# Fitting a nanobody to a glycine-rich surface

A surface rich in glycine and serine offers a binder little to grip. The site considered here, on a GIN domain-containing protein from Acinetobacter junii, mixes these small residues with a few aliphatic side chains, an aspartate and several lysines. A binder must cover its strands and loops while compensating any polar groups that it strips of water.

Target sequence: GYYLSMILFCMLAAGNINLSGRIKNVDAKLSGTGTINLKNLICDIATLKLSGVGTIKSHVIESVTAKVSGVGDIKIYGNPIERNVSKSGLGKIKFK

Starting nanobody (VHH): QVQLVESGGSLVQPGGSLRLSCAASGRTDGIDGMGWFRQAPGKEREFVAAIRWSDGKTNYADSAKGRFTLSRDNTKNTVYLQMNSLKPDDTAVYYCAAKVLRPGYDDDDYDVYWGQGTQVTVSS

Backbone model:
Amino acid sequence: GYYLSMILFCMLAAGNINLSGRIKNVDAKLSGTGTINLKNLICDIATLKLSGVGTIKSHVIESVTAKVSGVGDIKIYGNPIERNVSKSGLGKIKFK
Amino acid sequence: QVQLVESGGSLVQPGGSLRLSCAASGRTDGIDGMGWFRQAPGKEREFVAAIRWSDGKTNYADSAKGRFTLSRDNTKNTVYLQMNSLKPDDTAVYYCAAKVLRPGYDDDDYDVYWGQGTQVTVSS
Repeated sequence: GYYLSMILFCMLAAGNINLSGRIKNVDAKLSGTGTINLKNLICDIATLKLSGVGTIKSHVIESVTAKVSGVGDIKIYGNPIERNVSKSGLGKIKFK
Repeated sequence: QVQLVESGGSLVQPGGSLRLSCAASGRTDGIDGMGWFRQAPGKEREFVAAIRWSDGKTNYADSAKGRFTLSRDNTKNTVYLQMNSLKPDDTAVYYCAAKVLRPGYDDDDYDVYWGQGTQVTVSS
């Protein structure tokens, strides 16, 4: 298959985001309260930052960088080969 | 059920200090960590500081580093936030939070409990 060579920038202050499809790069930041649900958006490379309250879900197949410094969880699907994780808060980073 | 009670919020001058405390009661045997968040009028609640129960490691938001110190009382489920060199931008309601693991074998199952908040006002 083929897809656009694009970076999705997803920044959430309140509420919920739910996206699906196929993309190369995702940069997702949750700084408020809510959910960023990208489980059905398959990407090659993701950067995920949770500094607020809630959940980030992402489907990543090559490389993920994830940081939690707030409360809640980052859940990573797709069994990415390269994993760079950092936790500084009350949350967890889980590979599903 | 876990109840959290904050205290210590007050009016102080810029450059002043305050010590906030948060005591947890109820079913506290599942506490995995406690921390502080704050919310200024018209803004989102933001992380300030937290301590992990398992190893006692603390972490701070950039806005708190060097000025705030989080500690705990090992004989009680109580945490303290020492706030020094306070600035008007620190004005907010400060909320205590506790991450509490549910009984069972799945450490993904937890609840977050919040206190009622304590007002900190930094003004000349």

All structures and binding outcomes described here are computed, not measured. Residues are numbered sequentially along each chain, not by an antibody scheme. Each variant is compared with the parent, the best design so far. The first parent is the starting nanobody, which has no reliable placement on the target.

## K99L

Replacing K99 in the binder's CDR3 with leucine leaves predicted binding essentially unchanged. The mutation trades a positive charge for a hydrophobic side chain, but neither form docks convincingly, and the parent is kept.

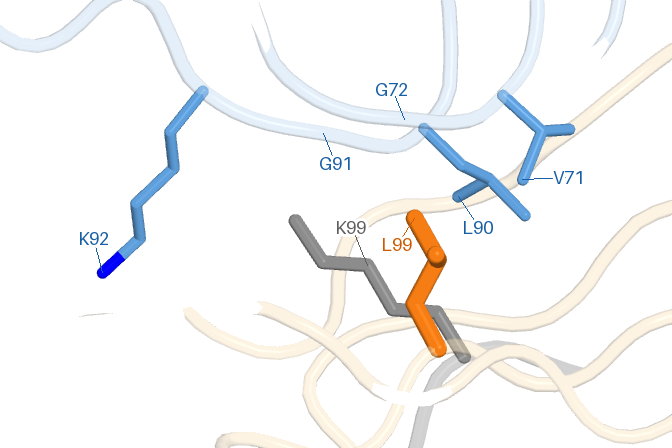
K99L is shown with the old side chain in gray, the new one in orange, and target residues V71, G72, L90, G91 and K92 in blue. In every panel, a dashed line is a polar contact in that particular model; the description keeps to bonds found in a majority of the models.

## D108R

The CDR3 charge reversal D108R makes no appreciable difference to predicted binding. With the complex still ill defined, neither charge can be assigned a partner.

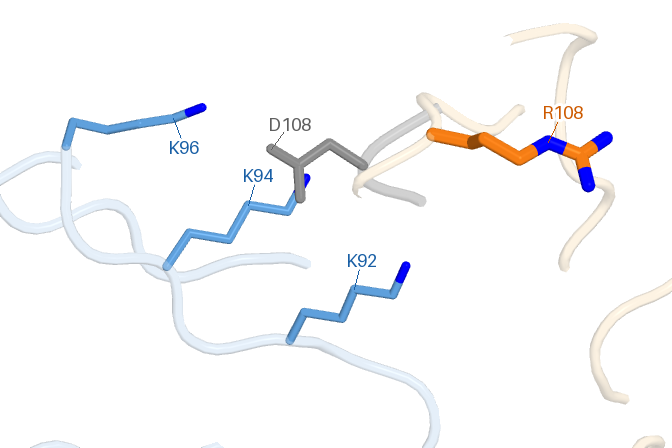
D108R is shown with target K92, K94 and K96.

## D107Y

With D107Y, also in CDR3, predicted binding stays about the same. An aromatic ring offers more surface to bury than a carboxylate, yet no dependable interface emerges.

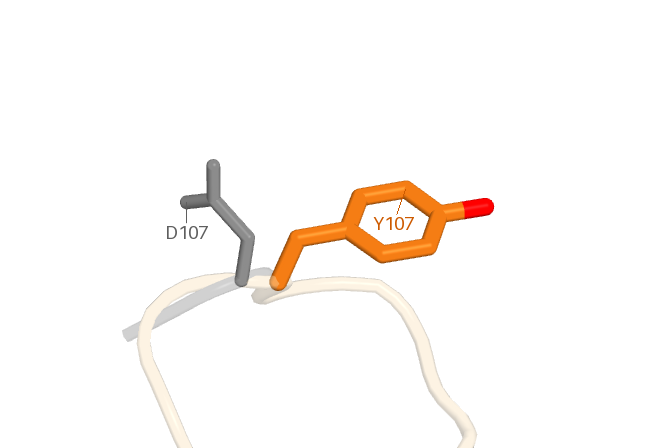
D107Y is shown with the parent laid onto the variant's pose and no target residue near enough to draw.

## D32E/K99A

Combining D32E in CDR1 with K99A in CDR3 has little effect on predicted binding. One mutation lengthens an acid and the other removes a basic side chain, but the binder's position remains uncertain.

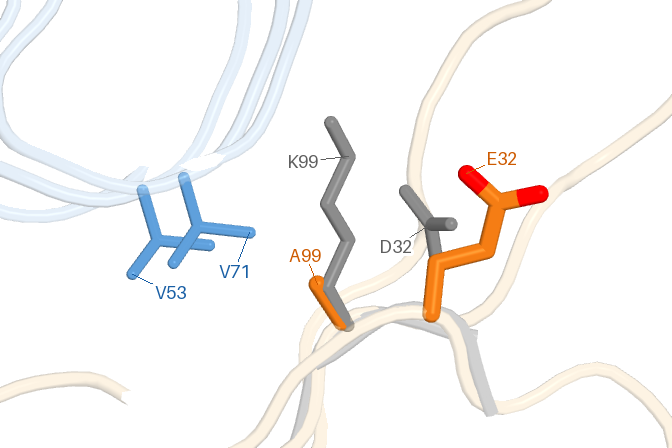
D32E/K99A is shown near target V53 and V71, with the parent laid onto the variant's pose.

## G33V/R52W/V112W

The variant G33V/R52W/V112W is predicted to weaken binding. It adds hydrophobic bulk to each of the three CDRs. There are no trustworthy contacts to explain the loss, and no single mutation can be blamed.

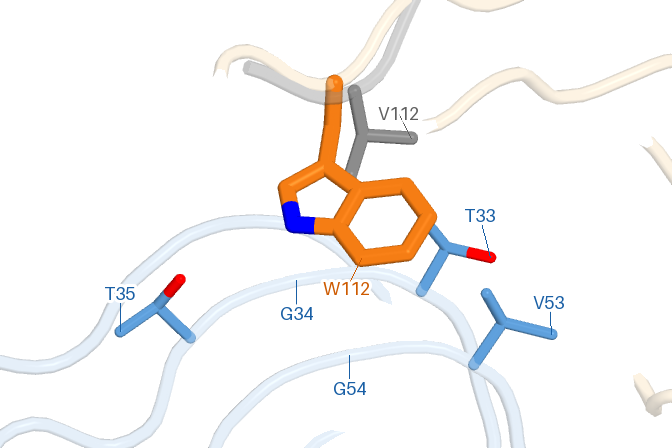
V112W is shown near target T33, G34, T35, V53 and G54, with the parent laid onto the variant's pose.

## G33I

Predicted binding is about unchanged by G33I in CDR1. The new isoleucine rests against target V71, whereas the parent has no dependable contacts. This hydrophobic pairing appears insufficient on its own, and the mutation is not retained.

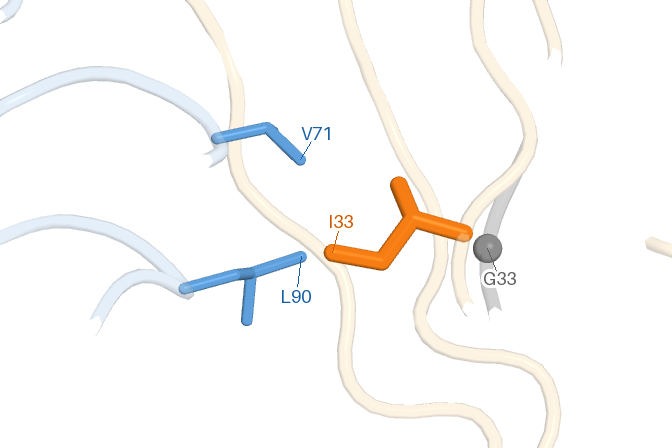
G33I is shown near target V71 and L90, with the parent laid onto the variant's pose.

## K99A/Y105K

The CDR3 pair K99A/Y105K leaves predicted binding level with the parent's. In effect it moves a positive charge along the loop and removes a ring, without settling how the binder docks.

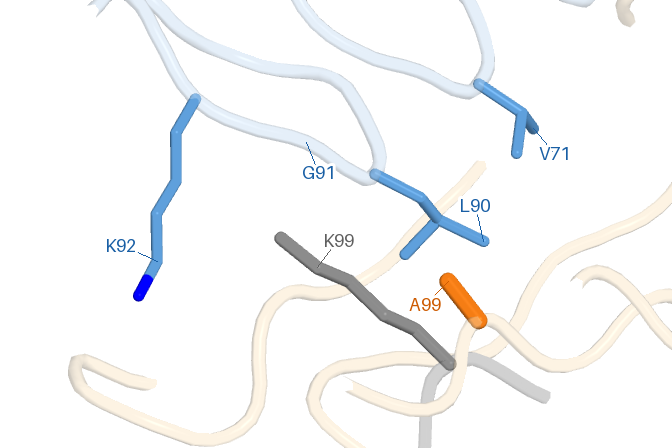
K99A is shown with target V71, L90, G91 and K92.

## G33N/I51L/K99L

For G33N/I51L/K99L, which alters each CDR, predicted binding is essentially unchanged. Unlike the parent, this variant has assignable contacts: binder N33 meets target V71, binder L99 lies against target V53 and V71, and binder L51 grazes target L90. Plausible packing thus need not bring a predicted gain, and the starting design remains the parent.

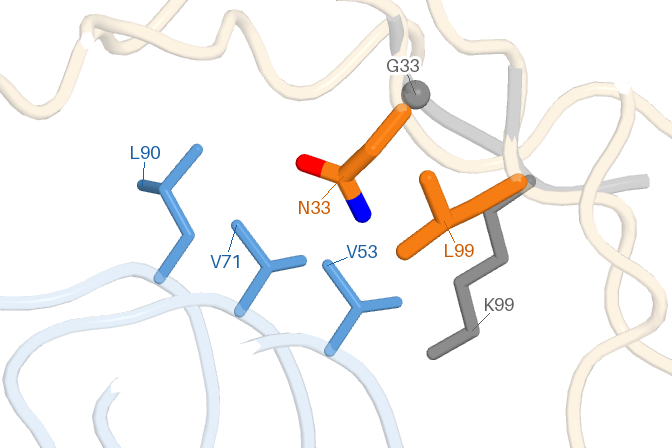
K99L and G33N are shown near target V53, V71 and L90, with the parent laid onto the variant's pose.

## G33N/N59Y/D108L

Predicted binding is reduced by G33N/N59Y/D108L, whose mutations lie in CDR1, CDR2 and CDR3, respectively. Neither parent nor variant is placed reliably, so the structural cause is unknown.

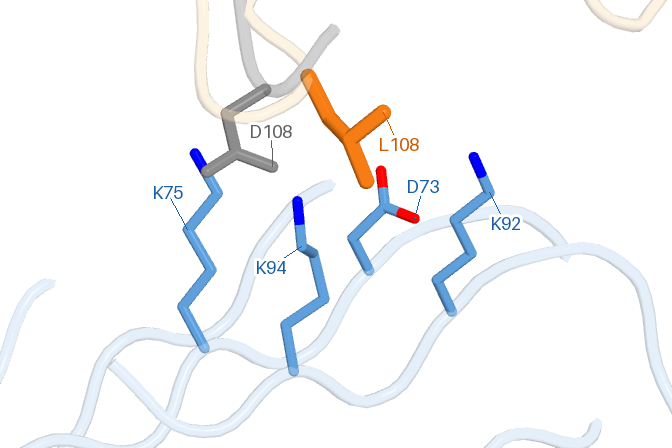
D108L is shown near target D73, K75, K92 and K94, with the parent laid onto the variant's pose.

## N59T/Y110I

Together, N59T in CDR2 and Y110I in CDR3 are predicted to weaken binding. Beta-branched side chains replace an amide and a phenol, but the uncertain models cannot show which change matters.

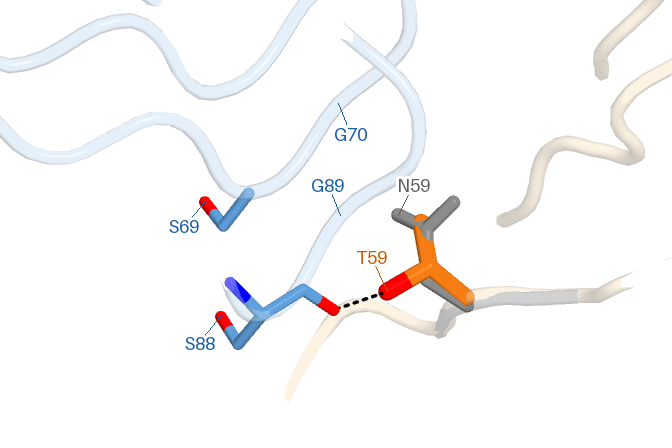
N59T is shown near target S69, G70, S88 and G89, with the parent laid onto the variant's pose.

## R52W/K99Y

Together, R52W in CDR2 and K99Y in CDR3 are predicted to strengthen binding greatly. An undefined complex gives way to a clear interface. Binder W52 and Y99 both lie against target L90, G91 and K92, and Y99 also touches target D73 and hydrogen-bonds to it.

Flat rings probably suit the backbone exposed at glycine and the aliphatic parts of leucine and lysine. Removing two positive charges may also ease repulsion from the target's lysines, although earlier replacements of K99 gave no gain. Neither mutation is tested alone, so the credit belongs to the pair. This variant becomes the parent.

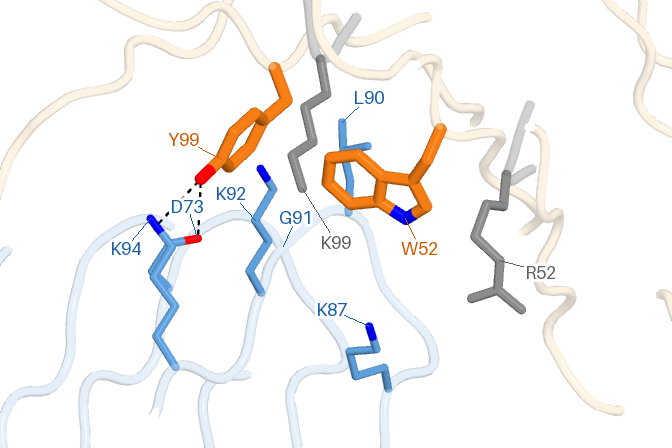
R52W/K99Y is shown with target D73, K87, L90, G91, K92 and K94.

## N59V

The CDR2 mutation N59V sharply reduces predicted binding. In the parent, N59 hydrogen-bonds to the backbone of target K87 and G89. A valine side chain cannot do this, and the variant no longer docks reliably. Because only one residue changes, the result suggests that the amide helps hold the binder in register.

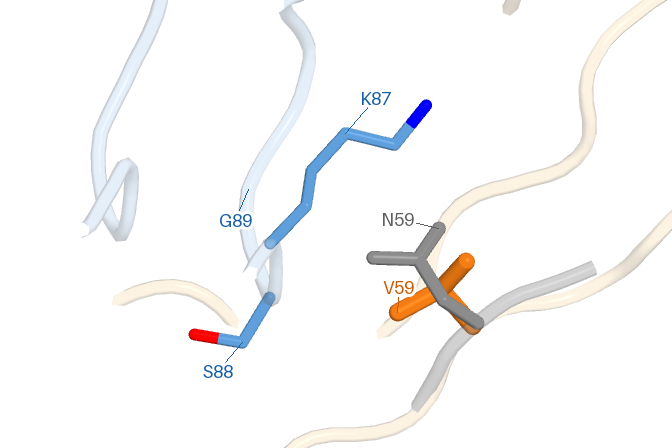
N59V is shown with target K87, S88 and G89.

## A97M/Y99E

With A97M/Y99E in CDR3, predicted binding is greatly reduced. The parent's A97 only brushes target L90, while its Y99 packs broadly and hydrogen-bonds to target D73; the variant has no clear placement. Glutamate may repel D73 and methionine may crowd the interface, but these effects cannot be separated.

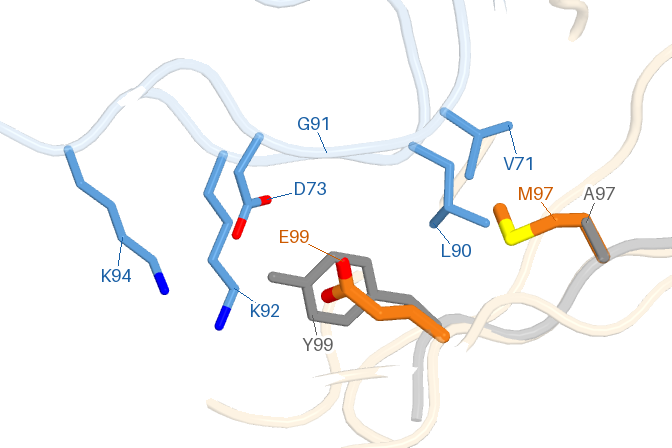
A97M/Y99E is shown near target V71, D73, L90, G91, K92 and K94, with the variant laid onto the parent's pose.

## Y99A/Y110F

The CDR3 variant Y99A/Y110F is predicted to weaken binding severely. Alanine removes the ring covering target D73 and L90 through K92. Phenylalanine removes the hydroxyl of binder Y110, a residue that hydrogen-bonds to target T55 and the backbone of G54 and D73. The interface loses definition, and this variant alone cannot reveal which mutation is responsible.

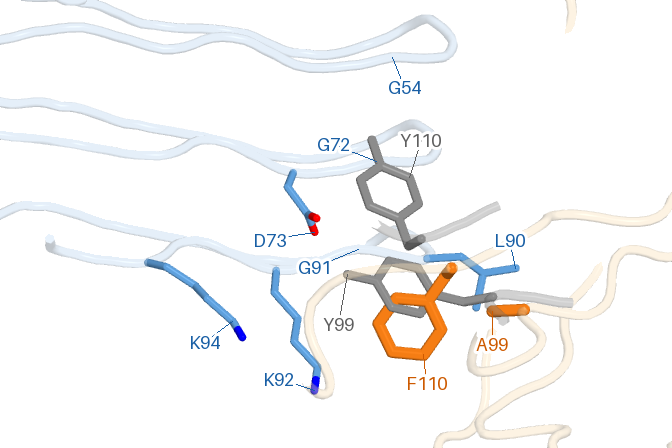
Y99A/Y110F is shown with target G54, G72, D73, L90, G91, K92 and K94.

## D32W/M34L/Y110H

Combining D32W and M34L in CDR1 with Y110H in CDR3 greatly reduces predicted binding. In the parent, D32 forms a salt bridge with target K92, M34 scarcely reaches target L90, and Y110 covers target G72 and D73. The variant cannot be placed with confidence, perhaps because it loses the salt bridge, carries a smaller and more polar ring at 110, or both.

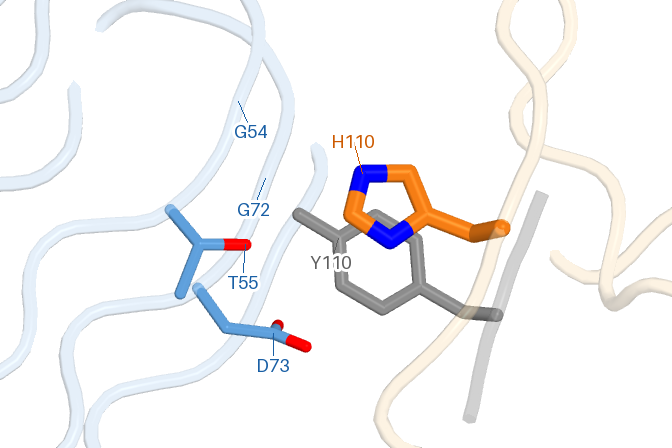
Y110H is shown with target G54, T55, G72 and D73.

## A50L/V112M

Predicted binding falls steeply with A50L in CDR2 and V112M in CDR3. The parent's A50 lightly contacts target G89 and L90, and its V112 sits against target V71. Both replacements are hydrophobic but larger, so crowding may explain why the variant lacks a defined interface. R52W/K99Y remains the parent.

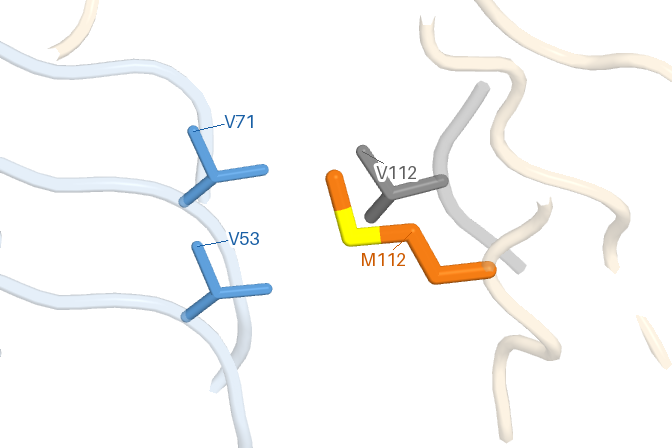
V112M is shown with target V53 and V71.

## Y110F

On its own, Y110F in CDR3 is predicted to strengthen binding. The hydrogen bonds to target G54, T55 and D73 disappear, but the ring still covers G72 and D73 and now lies against G54. Elsewhere, binder A50 settles onto target L90 and binder D107 gains a salt bridge with target K96, while binder Y99 loses contact with target G91.

A buried hydroxyl must repay the cost of leaving water, and this one may not have done so. The result also points to Y99A as the likely cause of the predicted loss in Y99A/Y110F. Y110F is carried forward.

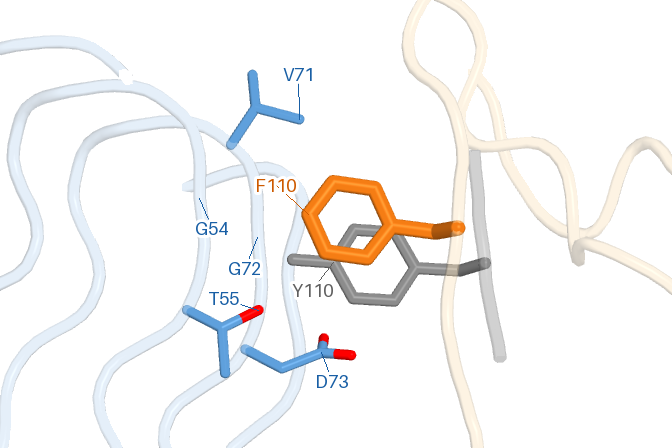
Y110F is shown with target G54, T55, V71, G72 and D73.

## G30Y/G33E/K57S

With G30Y and G33E in CDR1 and K57S in CDR2, predicted binding is improved. Whereas binder G33 only skims target L90, E33 packs against it, forms a salt bridge with target K87 and hydrogen-bonds to the backbone of target G91. Binder positions 30 and 57 make no persistent contact before or after.

Other contacts rearrange. Binder F47 gains packing against target L90 as binder W52 loses it, binder Y99 exchanges target K92 for G72 and G91, and binder N59 gives up its bond to target G89. E33 is the most plausible source of the gain, but no variant isolates it. All three mutations are kept.

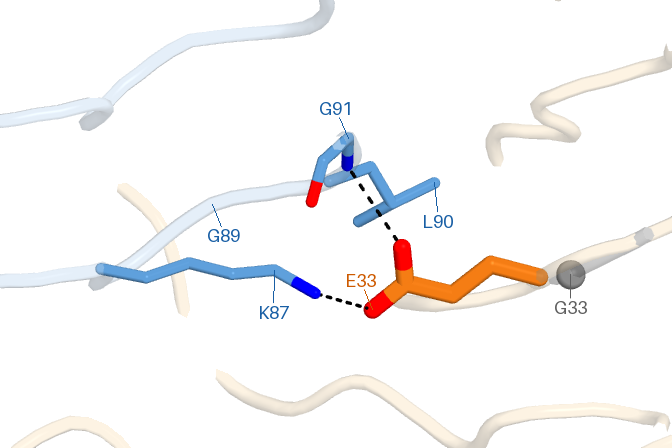
G33E is shown with target K87, G89, L90 and G91.

## G30Y/G33E/R52W/K57S/K99Y/Y110F

The best design overall carries these six mutations. It has a confidently modelled interface and is predicted to bind far more strongly than the starting nanobody.

Final sequence: QVQLVESGGSLVQPGGSLRLSCAASGRTDYIDEMGWFRQAPGKEREFVAAIWWSDGSTNYADSAKGRFTLSRDNTKNTVYLQMNSLKPDDTAVYYCAAYVLRPGYDDDDFDVYWGQGTQVTVSS

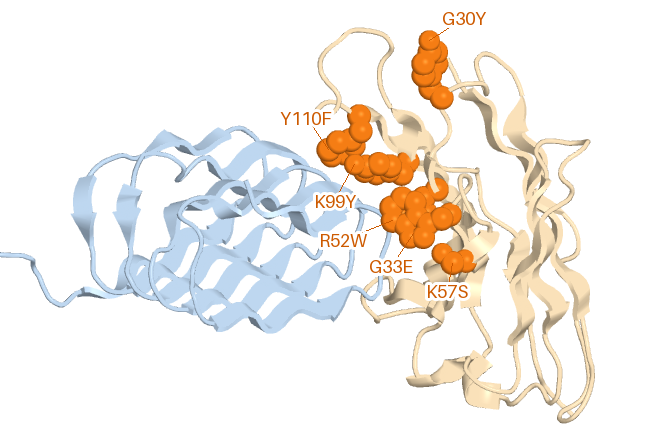
The final complex is shown with the target in pale blue, the binder in pale orange and the side chains that differ from the start as orange spheres.

The predictions favor aromatic rings over this target's glycines. Binder W52 covers target G91 and K92. Binder Y99 spans target G72, D73, L90 and G91 while hydrogen-bonding to D73. Binder F110 covers target G54, G72 and D73, where phenylalanine is preferred to tyrosine. The target's aliphatic V53, V71 and L90 are met by binder A50 and V112 and the framework residues F37, F47 and W114, although these framework positions are never varied.

Around this core, the models favor acids facing the target's lysines: binder D32 pairs with K92, binder E33 with K87, and binder D108 with K75, K94 and K96. They also favor an amide at binder position 59 to engage the backbone of target K87.

The clearest changes to avoid are an aliphatic replacement for N59 and loss of the ring at 99. Enlarging positions 50 and 112 together is also disfavored, as is D32W/M34L/Y110H, though the individual effects are unresolved. Predicted binding is best served by flat rings on exposed backbone, compact side chains where space appears tight, and polar groups placed beside suitable partners.